# Substitutions in an antibody Fv against a bacterial ABM domain-containing protein

Target sequence: MILAFIKMNVRPEKRKELLQTFQSIVPQMRTEKGCVDSQFYQNAEDENDVFLVEKWETQKTLDDHLLSHRFKVLMGAVSLLSRPPEITIHTVSQSSGLEPGIPTTQVGIQDLSI

Starting Fv, with heavy (HC) and light (LC) chains each numbered sequentially: VH: QVQLVQSGAEVKKPGSSVKVSCKASGGSFIYISYSWVRQAPGQGLEWMGWIFLVNGKTNYAQKFQGRVIITADESSNTAYMELNSLKSEDTAVYYCAKKPIFPLIVDGKRYNNNHAIWGQGTMVTVSS VL: DIVLTQTPLSLPVSLGDQASISCRSSQSLLDSDGDTDLHWYLQKPGQSPKLLIYKVSNRASGVPDRFSGSGSGTDFTLKISRVEAEDLGVYFCSQDPWQGPITFGAGTKLELK

A model of the two together, with the target as the first chain:
């Protein structure tokens, strides 16, 4: 599973336009092959900080997305930003919830009992 | 392993135009910008303009505004610089350089948005 | 318009010397994030420019640790702790702001005495 995090700071006078772009694109992004989820967030402490969090099944599905027309439209919004967007991509080798009796390490859930 | 390969040297007459190409080999990343920088013999580096490959957005140095046209072909990952109304003072080596339009972090490795990759240069000579 | 003024324009050295090159900006290069898009390039004779230092103080990949950059605001310095023969050439400072025009200093020629 691949996690993509896109951190943006928008020019205050362009904030509405950026948010409208996300509102148009993100629901359709969730319909793309291999998209597990896509959500955008606004920082409660700074309304000009906007985050897009995307989950993809495989590297190939992320690569296909990055070449898509929809992602090119999103990157056309770069002119609305006060500085370069920061894109962080993580390959997730293991994803699990907290489950009793499944040892992950010796410092698991039991060590948090303080 | 990305290389920038520029078109060959040109000899031009005053009043004519030149178009230099710059093709990226290797890599499929399209969120890049190309810059054009020239260097007259024995002189420093002079920025001419840049273009975003993905959407064609340009920025031109004021000195060249109205004489330079920078274009890009996304499908071939190639940038072009056209300089019109050539004068003898336009005799220079013309470089292209590329960078990502944003920094990228992949599994902890940072890819910065700097001009780390330059073409070999194209000599353009303008003489009567 | 930003002007970058490099000093000296010519810096004669002996191999093993310490070298110091200055770049002064006509305006502060500190952005609202505390970031500064001031870079250094080395151009060796007959070669294309090569990125040496980015964002004031960060060495590009493969650049030896004898190169260091420093400075803030309007005043920036490139230092070479012990000059080697492969360090000879012309050093340029450059400013590359977000979606703005790029500026180069006039260059500093590092050459043997």
């Amino acid at each position: 599973m691949i996690l993509a995090f896109i951190k943006m700071n928008v020019r205050p006078e362009k904030r509405k336009e950026l948010l409208q772009t996300f509102q148009s694109i993100v629901p359709q992004m969730r319909t793309e092959k291999g998209c597990v989820d896509s959500q955008f967030y606004q920082n409660a402490e700074d309304e000009n900080d906007v985050f897009l969090v995307e989950k993809w099944e495989t590297q190939k599905t992320l690569d296909d997305h990055l070449l898509s027309h929809r992602f090119k439209v999103l990157m056309g919004a770069v002119s609305l930003l006060s500085r370069p967007p920061e894109i962080t991509i993580h390959t997730v080798s293991q994803s699990s919830g907290l489950e009793p009796g499944i040892p992950t390490t010796q410092v698991g859930i039991q060590d948090l009992s303080i | 392993q990305v290389q920038l390969v520029q078109s060959g040297a040109e000899v031009k007459k005053p009043g004519s135009s030149v178009k230099v190409s710059c093709k990226a080999s290797g890599g499929s990343f399209i969120y890049i910008s190309y810059s054009w920088v020239r260097q007259a013999p024995g002189q420093g580096l002079e920025w001419m303009g840049w273009i975003f490959l993905v959407n064609g957005k340009t920025n031109y140095a004021q000195k060249f505004q109205g004489r330079v046209i920078i274009t890009a072909d996304e499908s071939s990952n190639t940038a072009y610089m056209e300089l019109n109304s050539l004068k003898s003072e336009d005799t220079a080596v013309y470089y292209c350089a590329k960078k990502p339009i944003f920094p990228l972090i992949v599994d902890g490795k940072r890819y910065n948005n700097n001009h780390a990759i330059w073409g070999q240069g194209t000599m353009v000579t303008v003489s009567s | 318009d930003i002007v970058l003024t490099q000093t000296p324009l010519s810096l004669p050295v002996s191999l093993g010397d310490q070298a110091s090159i200055s770049c002064r900006s006509s305006q502060s290069l500190l952005d609202s994030d505390g970031d500064t898009d001031l870079h250094w390039y080395l151009q060796k004779p007959g070669q294309s420019p090569k990125l040496l230092i980015y964002k004031v103080s960060n060495r590009a990949s493969g650049v030896p640790d004898r190169f260091s950059g420093s400075g803030s605001g309007t005043d920036f310095t490139l230092k070479i702790s012990r000059v080697e023969a492969e360090d000879l050439g012309v050093y340029f400072c450059s400013q590359d702001p977000w979606q703005g025009p790029i500026t180069f200093g006039a260059g500093t020629k590092l050459e043997l005495k």

All structures and binding outcomes here were predicted, and none was measured.

## HC isoleucine 30 to valine, LC aspartate 33 to asparagine

HC Ile30, in CDR-H1, lay against target Leu67 and Lys72, while LC Asp33, in CDR-L1, formed a salt bridge with target Arg83. With these substitutions, the predicted hold on the target tightened, and the variant became the parent.

Val30 kept only the Lys72 contact, and Asn33 hydrogen-bonded to Arg83. HC Phe52 also reached target Val78, and HC Val54 reached target Met75 and Gly76. This added packing may explain the gain, though neither substitution was isolated.

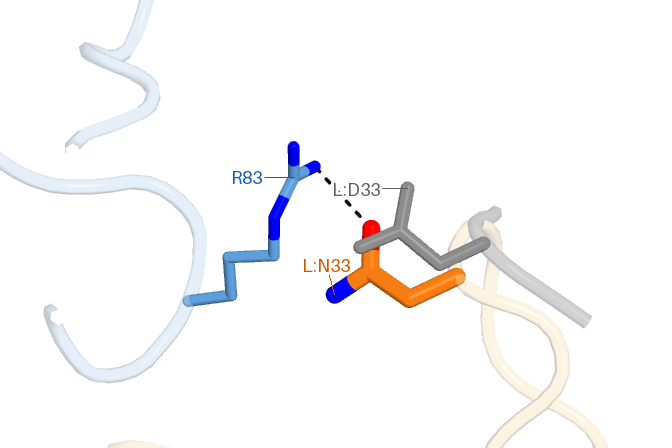
LC aspartate 33 to asparagine beside target Arg83, with the old side chain gray, the new one orange and the target blue. Dashes in these pictures mark polar contacts in a single prediction; a bond that most other predictions lack is treated as absent in the text.

## HC asparagine 114 to aspartate, LC aspartate 31 to glycine

Neither HC Asn114 (CDR-H3) nor LC Asp31 (CDR-L1) touched the target consistently. Relative to the parent, the variant was predicted to bind better, and both substitutions were carried forward.

The new residues made no steady contact either, and LC Asn33 lost its hydrogen bond to target Arg83. The contacts did not explain the improvement.

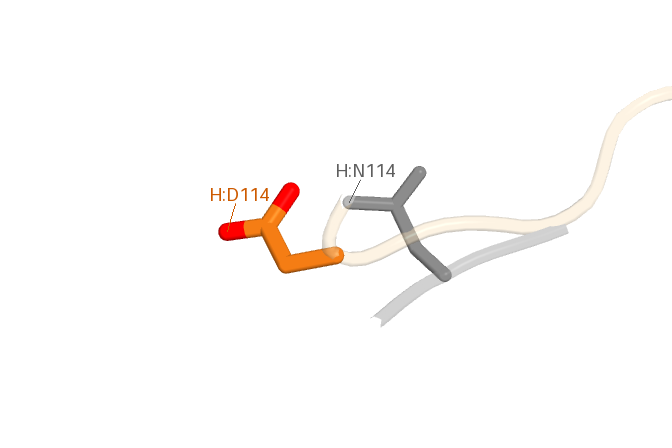
HC asparagine 114 to aspartate, with no target residue near enough to draw.

## HC proline 103 to lysine

Pro103, in CDR-H3, touched target Glu86 and shared a backbone hydrogen bond with target Ile87. As a result of the change to lysine, predicted affinity was gained, and this variant became the parent.

Lys103 kept those contacts, adding a salt bridge to Glu86 and a backbone bond to target Pro85. Lysine offers a positive charge and the backbone NH that proline lacks, and both probably suited this acidic start of the target's strand.

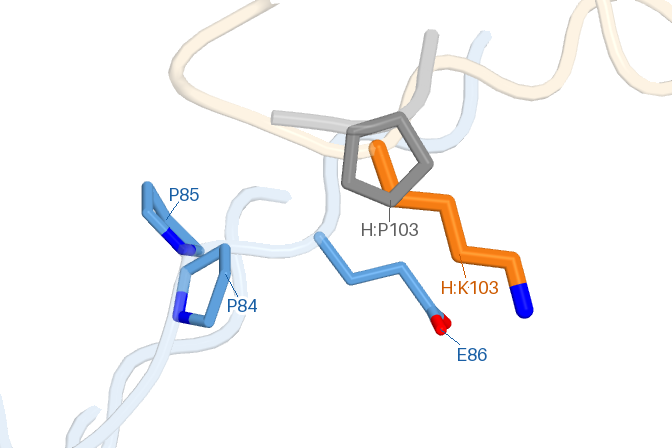
HC proline 103 to lysine, with target Pro84, Pro85 and Glu86.

## HC aspartate 107 to tyrosine

Further along CDR-H3, Asp107 paired backbones with target Ile89 and hydrogen-bonded to the backbone and side chain of target Thr91. Following the substitution, predicted affinity decreased, and the parent was kept.

Tyr107 only grazed those residues. Its bulky ring probably could not fit the close polar arrangement.

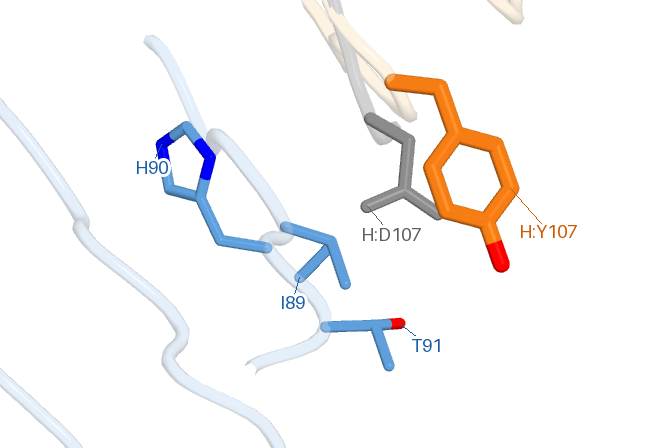
HC aspartate 107 to tyrosine, with target Ile89, His90 and Thr91.

## LC serine 32 to aspartate, LC asparagine 33 to aspartate

In CDR-L1, Ser32 hydrogen-bonded to target Arg83, and Asn33 rested against it. Judged against the parent, the modelled hold was neither firmer nor looser, and the parent stayed.

Asp32 scarcely reached Arg83, and Asp33 touched it without forming a salt bridge. Nearby negative charge apparently offered no net benefit.

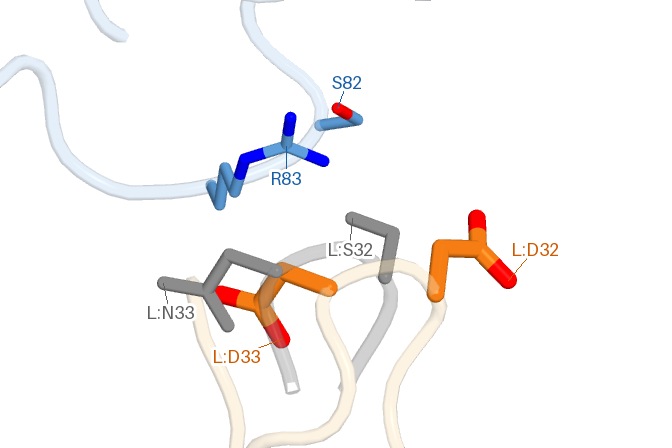
LC serine 32 and asparagine 33 to aspartate, with target Ser82 and Arg83.

## HC leucine 104 to tryptophan, HC aspartate 107 to glutamate

Leu104, in CDR-H3, packed against target Ile87 and Ile89, while Asp107 bonded to Ile89 and Thr91. With the larger residues introduced, predicted affinity fell sharply, and both were discarded.

Trp104 additionally reached target Leu66. Glu107 touched target His90 but lost the bond to the Thr91 side chain, and HC Phe102 left target Met75. Either enlargement may have displaced the loop.

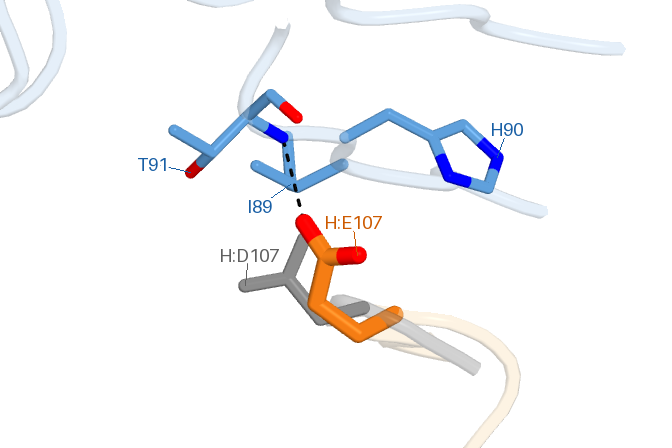
HC aspartate 107 to glutamate, with target Ile89, His90 and Thr91.

## HC tyrosine 31 to serine

Tyr31, in CDR-H1, covered Phe71, Lys72 and Met75 on a target helix and hydrogen-bonded to the backbone of target Leu66. With serine, the predicted hold loosened, so tyrosine stayed.

Ser31 made no lasting contact, probably being too short to cover this largely nonpolar patch.

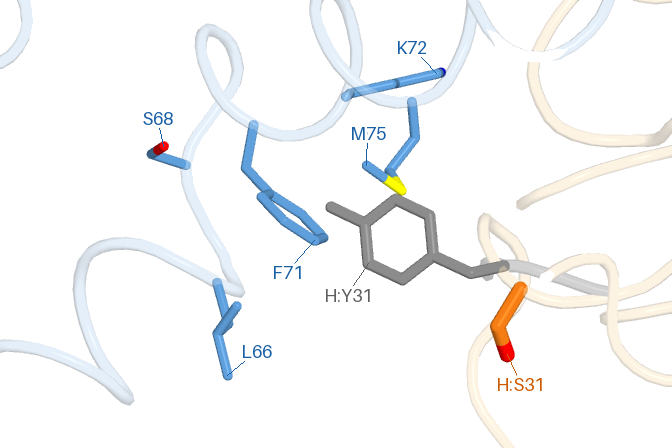
HC tyrosine 31 to serine, with target Leu66, Ser68, Phe71, Lys72 and Met75.

## HC phenylalanine 102 to tryptophan, LC asparagine 33 to lysine

HC Phe102, in CDR-H3, sat against target Met75, Pro85 and Ile87, and LC Asn33 against target Arg83. Relative to the parent, the variant was predicted to bind worse and was dropped.

Trp102 kept its partners and added target Phe71, while Lys33 put a positive charge beside Arg83. Repulsion was a plausible cause, although crowding by tryptophan could not be excluded.

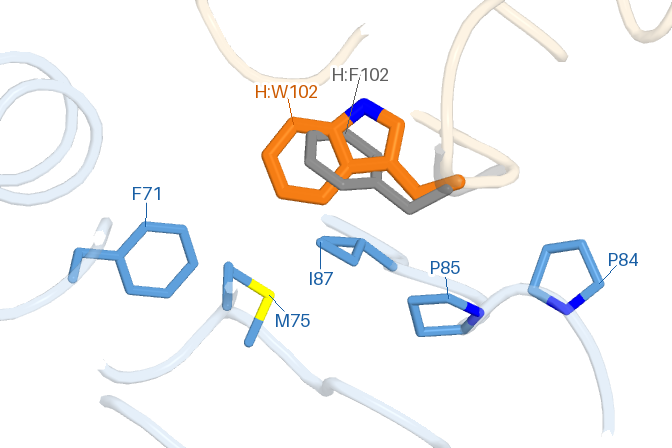
HC phenylalanine 102 to tryptophan, with target Phe71, Met75, Pro84, Pro85 and Ile87.

## HC valine 54 to glutamate

Val54, in CDR-H2, nestled against target Lys72, Met75 and Gly76. As a result of the substitution, much predicted affinity was lost, and valine was retained.

Glu54 touched only Lys72 and formed no salt bridge. A carboxylate is costly to strip of water, which probably made it a poor match for this nonpolar helix face.

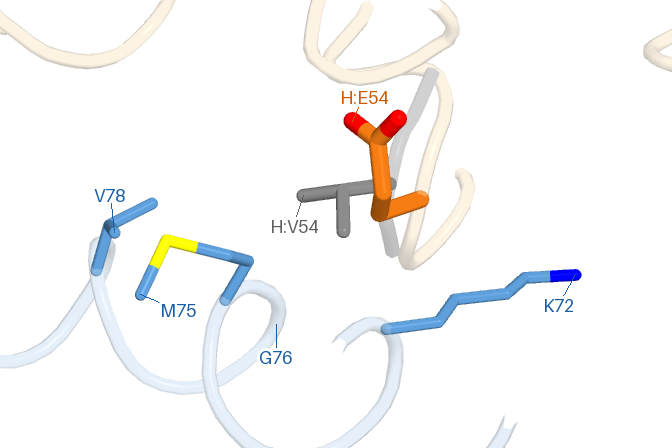
HC valine 54 to glutamate, with target Lys72, Met75, Gly76 and Val78.

## HC tyrosine 31 to phenylalanine

The Tyr31 ring lay on the target helix, and its hydroxyl bonded to target Leu66. Following the change to phenylalanine, predicted affinity was maintained, and the parent stood.

Phe31 lost the hydrogen bond but still covered target Phe71, Lys72 and Met75. Together with the serine result, this suggested that the ring mattered more than the hydroxyl.

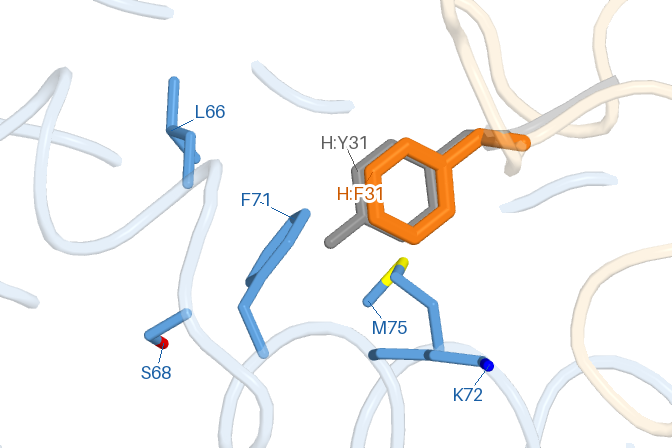
HC tyrosine 31 to phenylalanine, with target Leu66, Ser68, Phe71, Lys72 and Met75.

## HC asparagine 55 to lysine, HC isoleucine 101 to threonine

Asn55 (CDR-H2) hydrogen-bonded to target Ser79 and the backbone of target Gly76, while Ile101 (CDR-H3) packed against target Val78. Judged against the parent, the predicted hold was far looser, and neither substitution was kept.

Lys55 touched Gly76 without those bonds, and Thr101 merely brushed the target. LC Gln99 also lost backbone bonds to target Ser79 and Leu81. Both polar and nonpolar fit appeared to suffer, in unknown proportions.

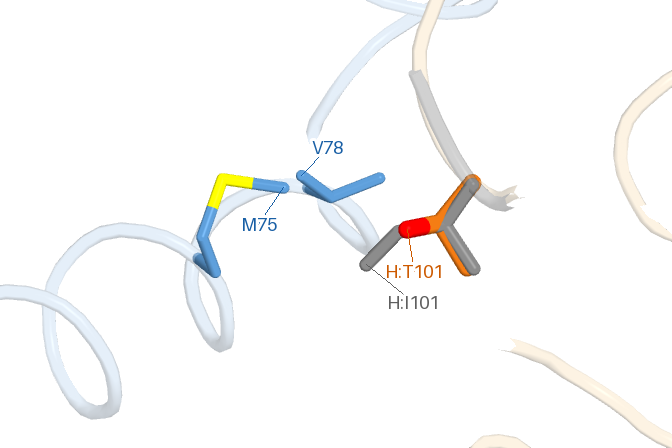
HC isoleucine 101 to threonine, with target Met75 and Val78.

## HC valine 54 to tryptophan, HC isoleucine 105 to glutamine

Val54 met the target helix. Ile105, in CDR-H3, lay across target Glu86 and Thr88 and paired backbones with target Ile87 and Ile89. With these substitutions introduced, predicted affinity fell, and the parent remained.

Trp54 bonded to the target Lys72 backbone and reached Val78, but left Gly76, and neighboring HC Asn55 lost its hydrogen bonds. Gln105 kept only the backbone pairing. Crowding at the helix or lost strand packing could have been responsible.

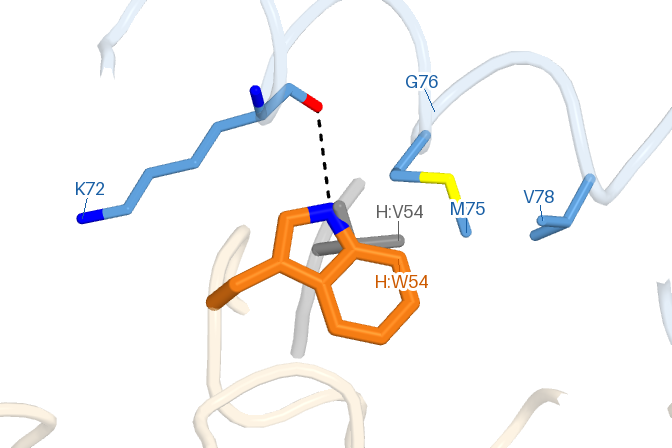
HC valine 54 to tryptophan, with target Lys72, Met75, Gly76 and Val78.

## HC tyrosine 31 to phenylalanine, LC tryptophan 98 to glycine

HC Tyr31 covered the target helix. LC Trp98, in CDR-L3, contacted target Val78, Ser82, Arg83 and Pro84 and bonded to the target Leu81 backbone. With this pair, the predicted hold loosened greatly, and the variant was discarded.

Phe31 kept the ring contacts, but Gly98 only skimmed Pro84. Because Phe31 alone had been neutral, losing the broad indole ring was the likely cause.

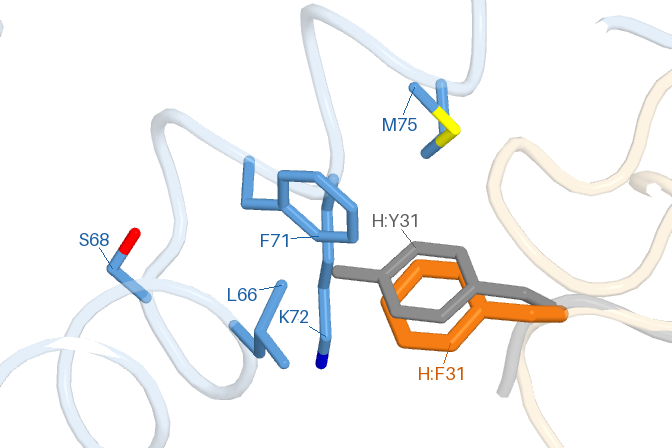
HC tyrosine 31 to phenylalanine, with target Leu66, Ser68, Phe71, Lys72 and Met75.

## HC leucine 104 to glutamate, LC glutamine 99 to glycine

HC Leu104 rested on target Ile87 and Ile89. LC Gln99, in CDR-L3, hydrogen-bonded to the backbone of target Val78, Ser79 and Leu81. Relative to the parent, the variant was predicted to bind much worse and was set aside.

Glu104 hardly met the isoleucines, and Gly99 had no steady contact. Charge on a hydrophobic patch and lost bonds at the helix end could each have contributed.

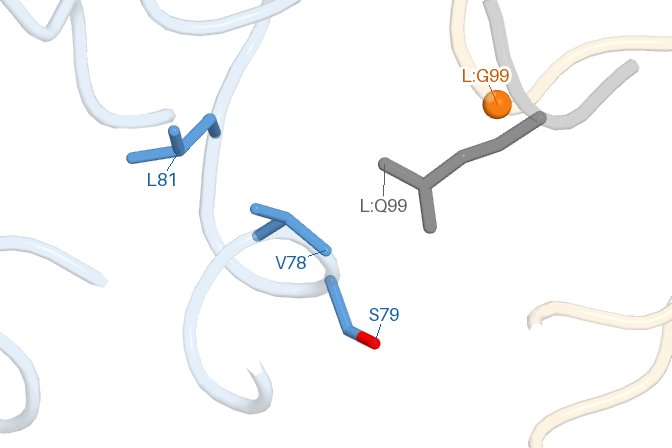
LC glutamine 99 to glycine, with target Val78, Ser79 and Leu81.

## HC tyrosine 31 to glutamate, HC phenylalanine 102 to isoleucine

Tyr31 and Phe102 both touched target Met75, with Phe102 also spanning target Pro85 and Ile87. As a result of these substitutions, predicted affinity was lost to a large degree, and the parent was retained.

Ile102 kept the same partners, whereas Glu31 disengaged and CDR-H2 contacts thinned. Losing the ring at 31 probably hurt, as with serine, but the share due to Ile102 was unresolved.

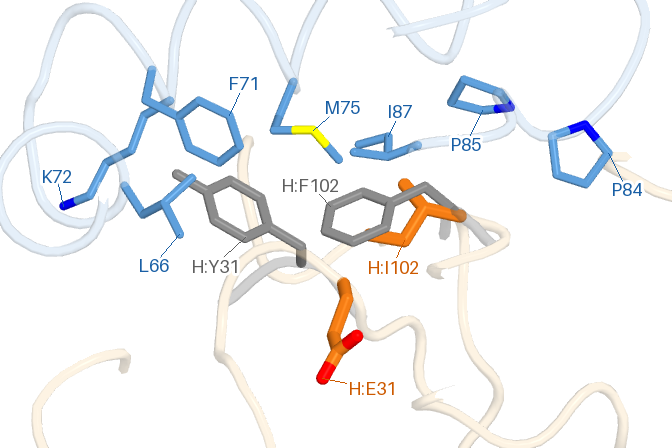
HC tyrosine 31 to glutamate and phenylalanine 102 to isoleucine, with target residues including Phe71, Met75, Pro85 and Ile87.

## HC aspartate 107 to asparagine, LC glycine 31 to aspartate

HC Asp107 bonded to target Ile89 and Thr91, while LC Gly31 had no steady partner. Following these substitutions, predicted affinity was maintained, and the parent stayed.

Asn107 reproduced the hydrogen bonds, suggesting that shape mattered more than charge there. Asp31 remained out of contact, and LC Asn33 regained its bond to target Arg83.

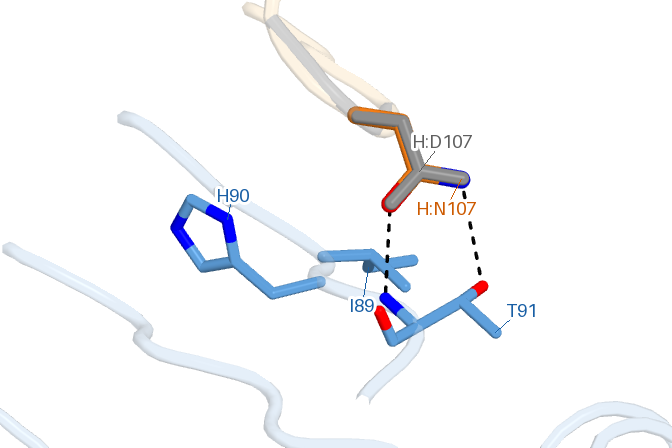
HC aspartate 107 to asparagine, with target Ile89, His90 and Thr91.

## LC serine 32 to leucine

Ser32 hydrogen-bonded to target Arg83. Judged against the parent, the leucine variant's predicted hold was neither firmer nor looser, and it was not adopted.

Leu32 only brushed target Asn9, Ser82 and Arg83. As with aspartate here, the serine's bond seemed dispensable.

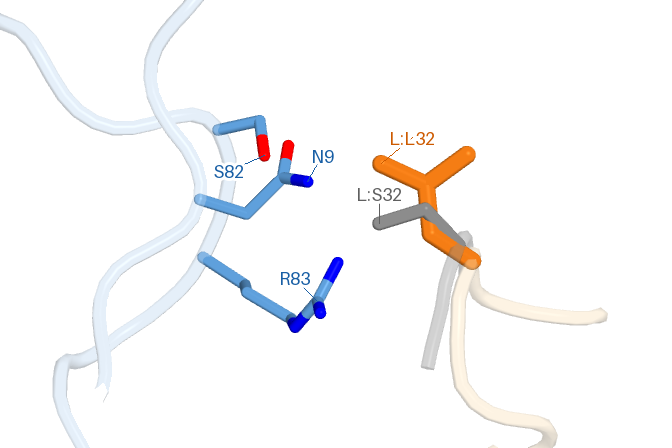
LC serine 32 to leucine, with target Asn9, Ser82 and Arg83.

## The resulting design

The best design carried HC Val30, Lys103 and Asp114 with LC Gly31 and Asn33. It was predicted to bind far better than the starting Fv, with a confidently modelled interface.

Final sequence: VH: QVQLVQSGAEVKKPGSSVKVSCKASGGSFVYISYSWVRQAPGQGLEWMGWIFLVNGKTNYAQKFQGRVIITADESSNTAYMELNSLKSEDTAVYYCAKKPIFKLIVDGKRYNNDHAIWGQGTMVTVSS VL: DIVLTQTPLSLPVSLGDQASISCRSSQSLLGSNGDTDLHWYLQKPGQSPKLLIYKVSNRASGVPDRFSGSGSGTDFTLKISRVEAEDLGVYFCSQDPWQGPITFGAGTKLELK

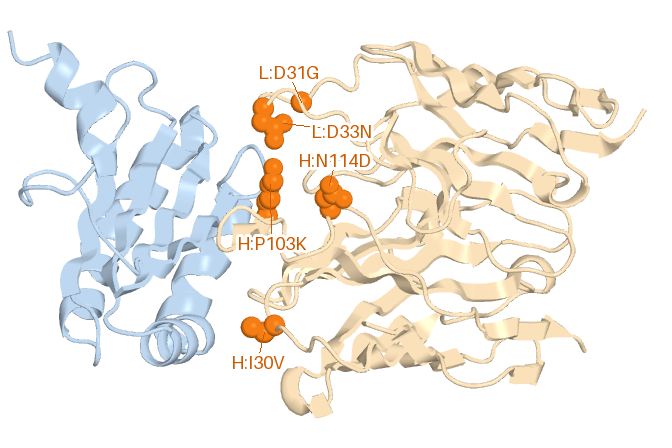
The final complex, with the target pale blue, the binder pale orange and the substituted side chains as orange spheres.

## What the target wants from a binder

Along the target strand, the predictions favored backbone pairing with CDR-H3, lysine at HC 103 opposite Glu86, and a short hydrogen-bonding aspartate or asparagine at HC 107 facing Thr91. On the target helix, they favored an aromatic ring at HC 31 and a compact nonpolar residue at HC 54. Tryptophan at LC 98 suited the intervening target loop.

Paired substitutions gave weaker support for keeping hydrophobic HC Ile101, Phe102, Leu104 and Ile105, and the hydrogen-bonding amides of HC Asn55 and LC Gln99. LC 32 was tolerant.

The predictions argued against glutamate on nonpolar patches, removal of the aromatic rings, extra bulk at HC 107 and, less certainly, positive charge beside target Arg83. Larger side chains that reached more of the target brought no predicted gain in the pairs tried.